# Editing a minibinder against bacterial phosphoglycerate mutase

The target was a bacterial 2,3-diphosphoglycerate-dependent phosphoglycerate mutase, an enzyme of glycolysis.

Target sequence, possibly a single domain: MQLVLNGWHKNVQIFTDSRIRERDYGDLTGLNKDALARIDPKDFELWHRSYDTPPPNGESIKNVEVRVLDFLNEIIPTWEKDDIIFISTHGNSIRPMRRYFEHLSIPEMCSFEHAPGKIYSYNI

Starting binder, 68 residues: QKPPRIRLRLVDEGERDPVIFLARGYGSAARRLRRRIEEFQKKEETEENNKEFRKFFKEFIKEALKAQ

The site centred on three target strands, V12–F15, D83–T89 and Y120–I124, with neighbouring loops and helices. The binder paired two strands with these through backbone hydrogen bonds and laid two helices alongside. All structures and effects described here were predictions from a structural model, and none was verified by experiment. Each design was made from, and compared with, the best so far, called the parent sequence.

## Design 1: F21W+E45V

Binder F21, in the second strand, rested against target V12 and I14 and paired its backbone with target F86. Binder E45, in a loop, formed a salt bridge with target K118.

F21W+E45V left the binder's predicted hold on the target far looser, and the edits were dropped. The complex could not be modelled with confidence. Tryptophan may have been too bulky, and valine could not form the salt bridge, but the two effects were not separated.

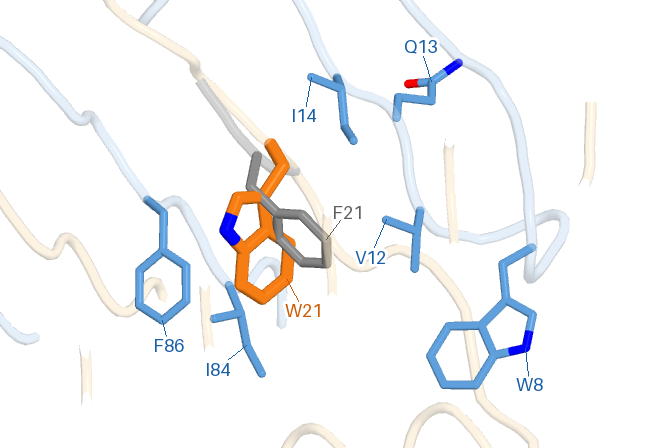
F21W with target W8, V12, I14 and F86, showing the old side chain in gray, the new one in orange and target residues in blue. The close-ups each come from a single predicted structure, whose polar contacts are dashed; some don't hold up in repeat predictions, and the text doesn't count them.

## Design 2: P18K+I20N+E63R

Binder P18, just before the second strand, lay against target I20, R21 and T89 and made a backbone hydrogen bond to target T16. Binder I20 sat among target F15, T16, I20, F71 and I87. Binder E63, in the second helix, had no lasting contact.

Bearing these edits, the binder was predicted to bind much less strongly, and the parent sequence stayed. No reliable placement emerged. Putting polar asparagine into a largely hydrophobic cluster was a plausible cause, although losing the rigid proline could also have mattered.

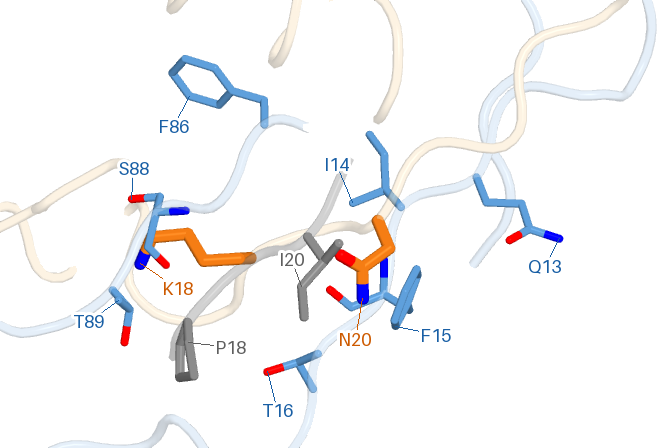
I20N and P18K near target F15, T16, F86 and T89, with the variant laid onto the parent's pose.

## Design 3: R16E+A29L

Binder R16, in the loop between the strands, hydrogen-bonded through its backbone to target H90. Binder A29, in the first helix, touched target W8.

R16E+A29L made the predicted interaction neither stronger nor weaker, and was not kept. E16 retained the backbone bond, which probably explained why reversing the charge was tolerated. L29 met target V12 instead of W8, and binder F60 also lost touch with target W8.

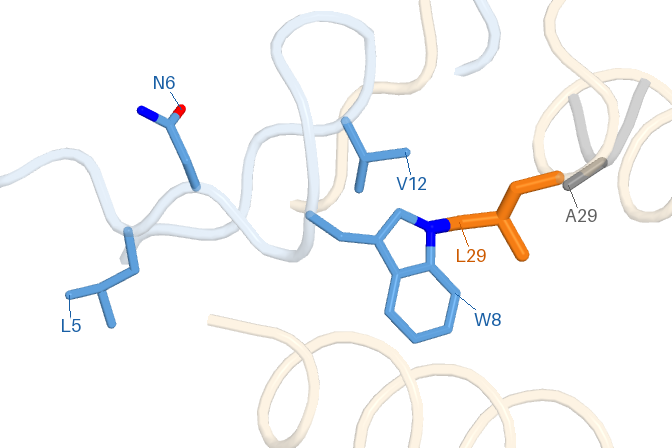
A29L beside target L5, N6, W8 and V12.

## Design 4: P18L+F21Y

These edits replaced the binder proline next to target I20, R21 and T89, and the binder phenylalanine next to target V12 and I14.

The variant was computed to be affinity-lowering and was set aside. Its position on the target was uncertain, so new contacts could not be read. Tyrosine may have brought a hydroxyl into nonpolar surroundings, or leucine may have made the loop less rigid.

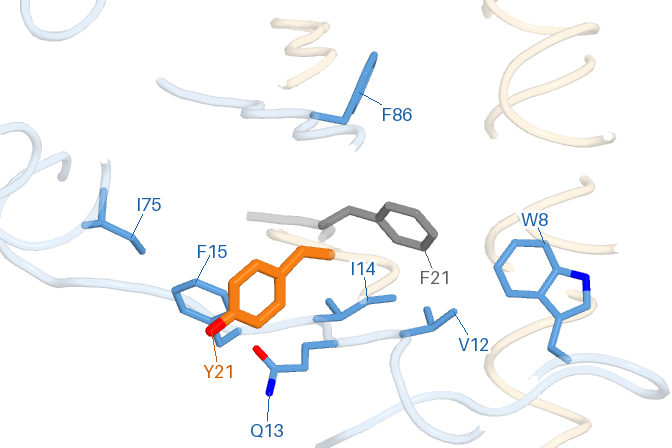
F21Y near target V12, I14 and F86, with the variant laid onto the parent's pose.

## Design 5: K2I+R7Y+L22R

Binder K2 made backbone hydrogen bonds with target D82. Binder R7, in the first strand, lay across target F86, I119 and S121 and hydrogen-bonded to the serine. Binder L22, in the second strand, contacted target Q13, D83 and I85.

The variant was predicted to gain affinity and became the parent sequence. I2 added side-chain contact with target D82. Y7 gave up the serine bond but extended its contacts to target I84, while binder R5 took up bonds to target S121 and N123. R22 hydrogen-bonded to target Q13. An aromatic ring plausibly suited the hydrophobic I84, F86 and I119 surface, though no single edit could be credited.

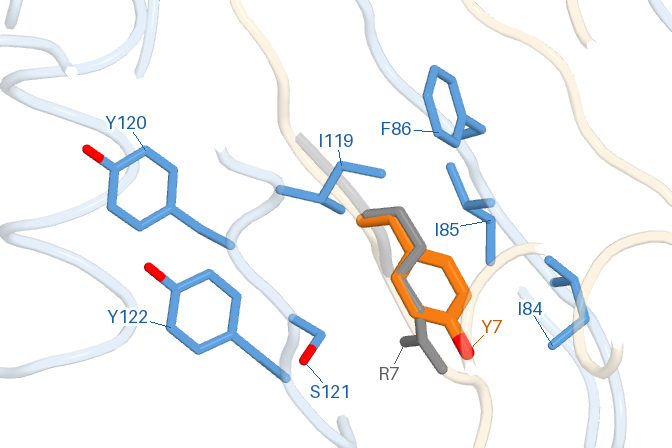
R7Y with target I84, F86, I119 and S121.

## Design 6: R9I+I20V+A23G

Binder R9, in the first strand, lay against target F86 and S88, with backbone bonds to target I87 and T89. Binder I20 occupied the cluster around target F15 and F71, and binder A23 paired its backbone with target I84.

With these edits, the modelled hold was essentially unchanged, and none was carried forward. I9 still touched target F86, but its backbone bonds shifted to target I85 and I87. V20 reached only target F15 and I87, and G23 kept its pairing. Binder R22 gained a salt bridge with target D83 and contacts with target T78 and W79, possibly offsetting the smaller side chains.

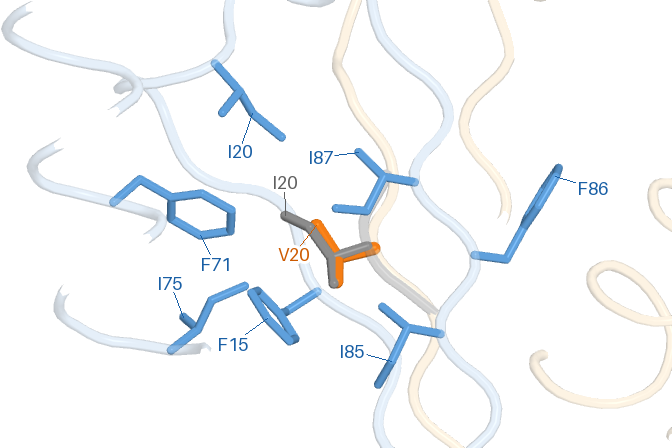
I20V among target F15, I20, F71 and I87.

## Design 7: L8R

Binder L8, midway along the first strand, was nestled among target I87, M97, Y120 and Y122, its backbone paired with Y120.

L8R left the predicted hold far looser and was rejected. R8 kept the backbone pairing but lost all the leucine's side-chain contacts, and the binder's N-terminus also lost contacts with target W79, K81 and D82. As a lone edit, it pointed to a hydrophobic pocket that could not accommodate a long, charged side chain.

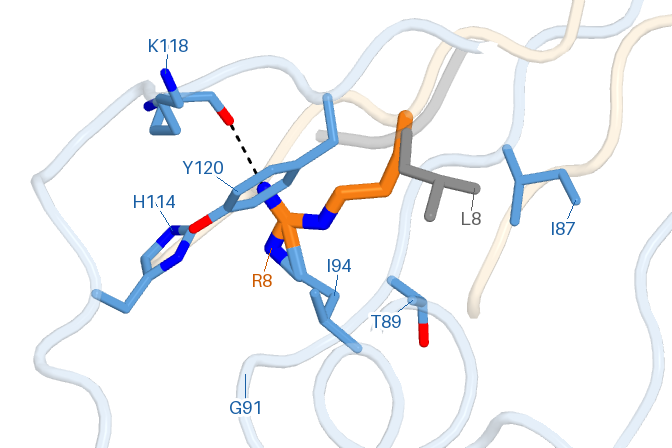
L8R near target I87, I94, H114 and Y120.

## Design 8: A67Q

Binder A67, at the end of the second helix, touched target H9.

Bearing A67Q, the binder was expected to bind with about the same strength, so the parent sequence stood. Q67 reached target W8 as well as H9. This peripheral position apparently had room for a larger polar side chain but little to gain from it.

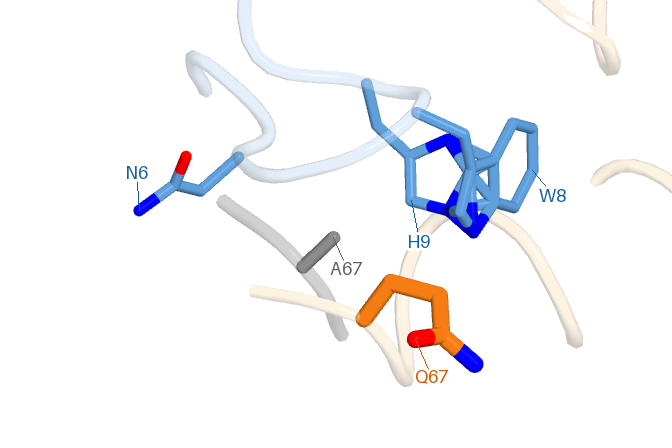
A67Q beside target N6, W8 and H9.

## Design 9: Q1S+R9I

Binder Q1 touched target K81, and binder R9 lay against target F86 and S88.

Q1S+R9I made the computed interaction neither stronger nor weaker, and was not adopted. S1 still met target K81. I9 kept the arginine's contacts and backbone bonds and added target I119, which binder I37 and F40 no longer touched. Together with design 6, this suggested that position 9 did not need a positive charge.

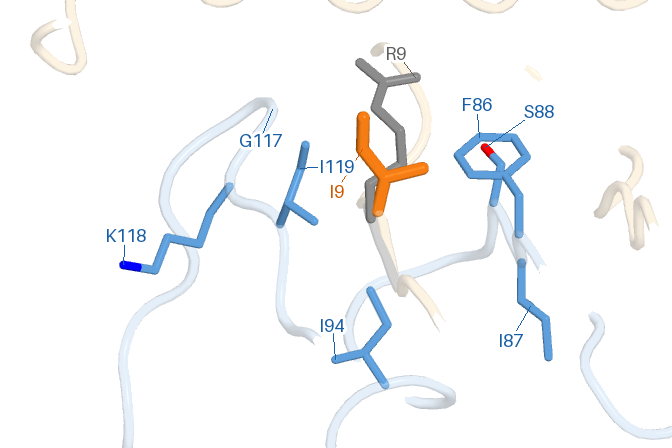
R9I with target F86, I87, S88 and I119.

## Design 10: Y7W+F53L

Binder Y7 covered target I84, F86, I119 and S121. Binder F53, in the second helix, shared target F86 and I119 with it.

The variant was predicted to be affinity-lowering and was discarded. W7 touched the same residues as the tyrosine, whereas L53 lost target F86. Binder I6 also lost target I87, and binder R5 its bond to target S121. A larger ring at 7 may have crowded its neighbours, or a smaller side chain at 53 may have left target F86 less covered.

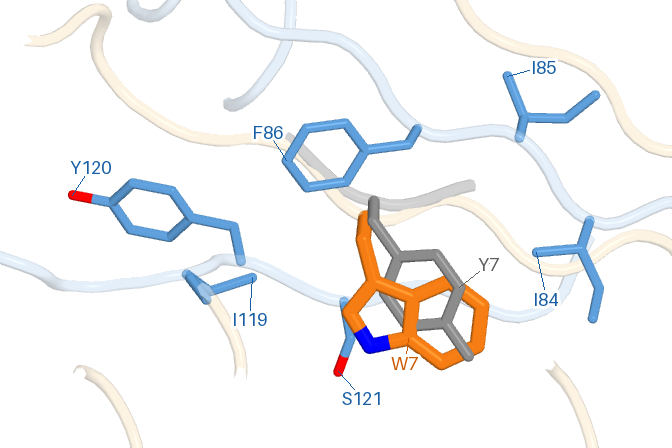
Y7W with target I84, F86, I119 and S121.

## Design 11: P4V

Binder P4, at the start of the first strand, contacted target W79, E80, K81 and I124 and paired its backbone with I124.

P4V was predicted to bring a large gain in affinity and was carried forward. V4 touched fewer residues, keeping the hydrophobic target W79 and I124. Backbone pairing with target D82 passed from binder I2 to P3, and binder R5 gained a salt bridge with target D82 and contact with target I84. Valine favors strands and has the backbone NH that proline lacks, so it probably let this end of the strand settle into a better fit.

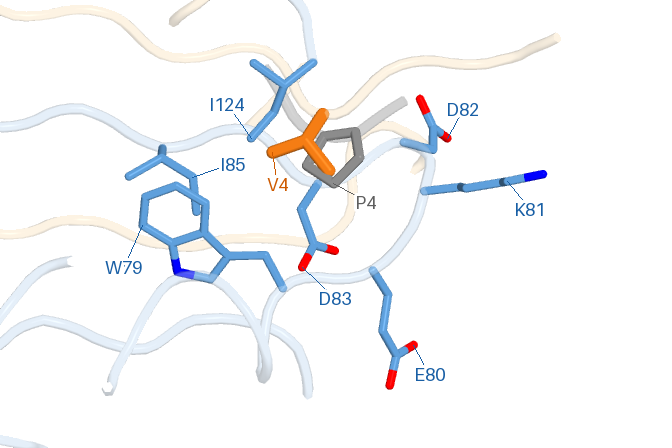
P4V with target W79, E80, K81, D82 and I124.

## Design 12: R22L+L65K

Binder R22 now formed a salt bridge with target D83, hydrogen-bonded to the backbone of target T78 and lay along target Q13, W79 and I85. Binder L65, in the second helix, touched target L3 and I14.

With R22L+L65K, the predicted hold loosened, and the parent sequence was retained. L22 kept only target I85 and its backbone pairing with target Q13, though binder R24 took over the bond to target T78. K65 lost target L3. Either the missing salt bridge or the new charge beside hydrophobic residues could have been responsible.

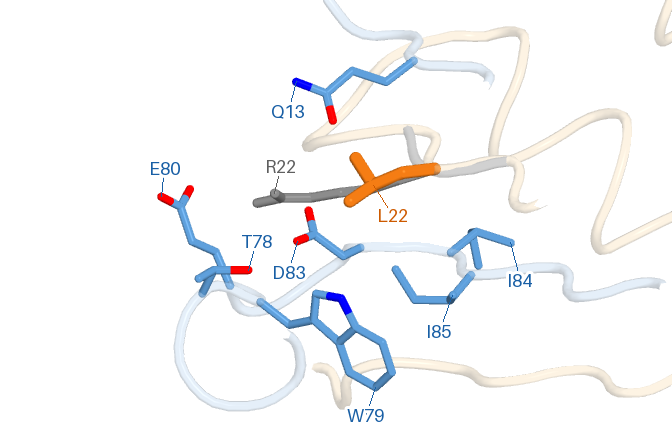
R22L among target Q13, T78, W79, D83 and I85.

## Design 13: L8I+G27S

Binder L8 filled the pocket lined by target I87, I94, M97, Y120 and Y122. Binder G27, in the loop after the second strand, made no consistent contact.

L8I+G27S left the predicted hold tighter, and both edits entered the parent sequence. I8 traded side-chain contact with target I87 and Y120 for target F101. S27 only grazed target N11, which binder Y26 now also contacted. Isoleucine's strand preference and altered fit offered one explanation, and a less flexible loop another.

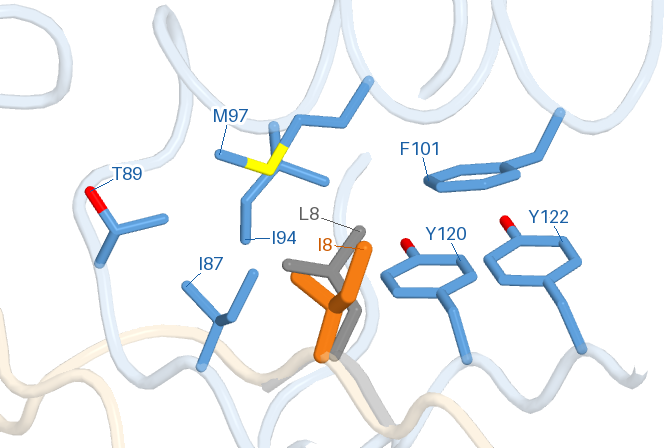
L8I among target I87, I94, M97, F101 and Y122.

## Design 14: I8W+P18L

Binder I8 sat against target I94, M97, F101 and Y122. Binder P18 met target I20, R21 and T89, with a backbone bond to target T16.

Bearing I8W+P18L, the binder was predicted to bind less strongly, and the edits were not kept. W8 stayed against target M97 but turned toward target L72, I87 and T89, leaving I94, F101 and Y122. L18 kept the proline's neighbours but lost the backbone bond. Tryptophan was perhaps too large for the pocket, although P18L, also present in design 4, could have contributed.

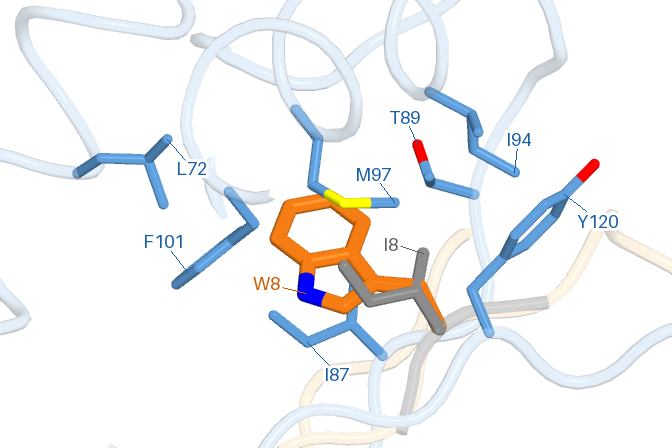
I8W among target L72, I87, T89, M97 and F101.

## Design 15: R34K+I61D+Q68V

All three binder residues made only glancing contacts: R34, in the first helix, with target I84; I61, in the second, with target I14; and the terminal Q68 with target H9 and V12–I14.

These edits made the predicted interaction much weaker and were dropped. K34 rested against target I84, D61 hydrogen-bonded to target S88, and V68 touched target I14. The contacts did not explain so large a loss. Aspartate at 61 may have carried a charge into hydrophobic packing or destabilized the helix.

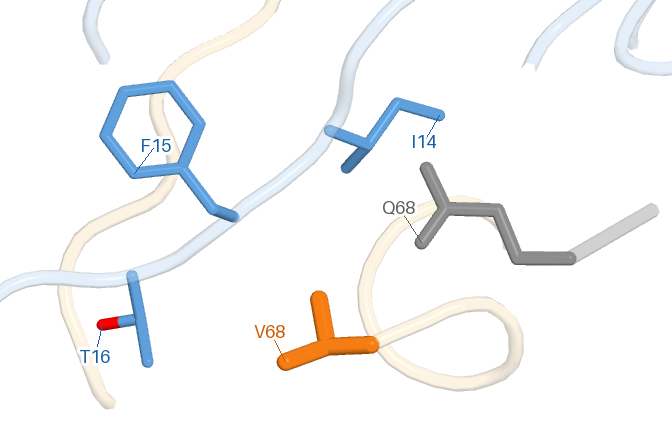
Q68V near target I14, F15 and T16, with the parent binder laid onto the new pose.

## Design 16: I8N+R22F

Binder I8 occupied the hydrophobic pocket at target I94, M97, F101 and Y122. Binder R22 bonded to target T78 and D83 while lying along target W79 and I85.

The variant was computed to be strongly affinity-lowering and was rejected. N8 kept only target I94 from the pocket, and its backbone paired with target G117 and K118 instead of Y120, suggesting that the strand had slipped. F22 lay against target Q13, W79, D83 and I85 but could form neither the salt bridge nor the bonds to target T78. Both changes echoed earlier losses at these positions, and their shares could not be separated.

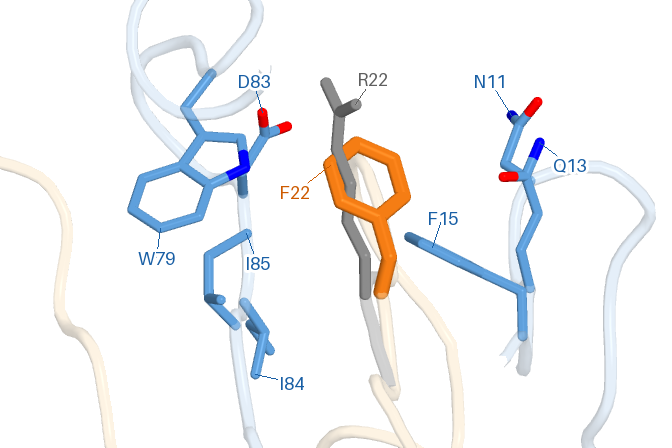
R22F among target Q13, W79, D83 and I85.

## The best design

Design 13 was the best overall, carrying K2I+P4V+R7Y+L8I+L22R+G27S. It had a confidently modelled interface and was predicted to bind far better than the starting binder.

Final sequence: QIPVRIYIRLVDEGERDPVIFRARGYSSAARRLRRRIEEFQKKEETEENNKEFRKFFKEFIKEALKAQ

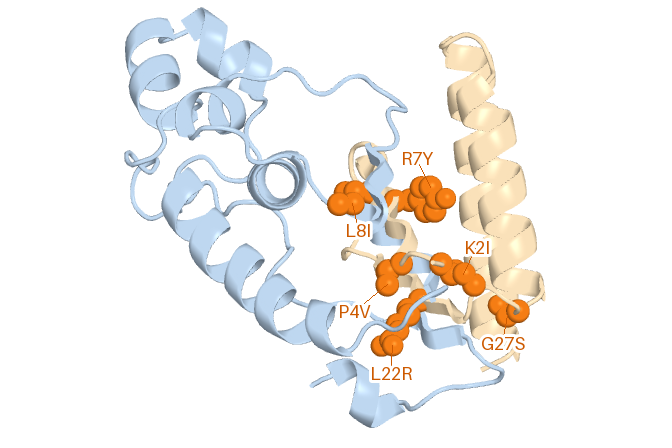
The final complex, with the target in pale blue, the binder in pale orange and the side chains that differ from the start as orange spheres.

## What the target wanted from a binder

The predictions favored two binder strands, roughly positions 4–10 and 19–24, paired through their backbones with the target's strands. The clearest single-edit evidence was for valine over proline at binder position 4, beside target W79 and I124, and against arginine at 8. That position did best with a medium-sized aliphatic side chain, isoleucine or leucine, in the pocket around target I94, M97 and Y122.

Combined edits gave less certain support to tyrosine at binder position 7, over target I84, F86 and I119, and to arginine at 22, reaching target T78 and D83. They also favored keeping proline at 18, isoleucine or valine at 20, phenylalanine at 21 and 53, and hydrophobic residues at 61 and 65. Binder positions 1, 9, 16, 23, 29 and 67 tolerated the edits tried without predicted benefit.

The predictions argued against charged or polar side chains in the hydrophobic sites at 8 and 20, and more tentatively against larger rings at 7, 8 and 21. Touching more target residues was no guide by itself: the largest predicted gain came from a side chain that touched fewer.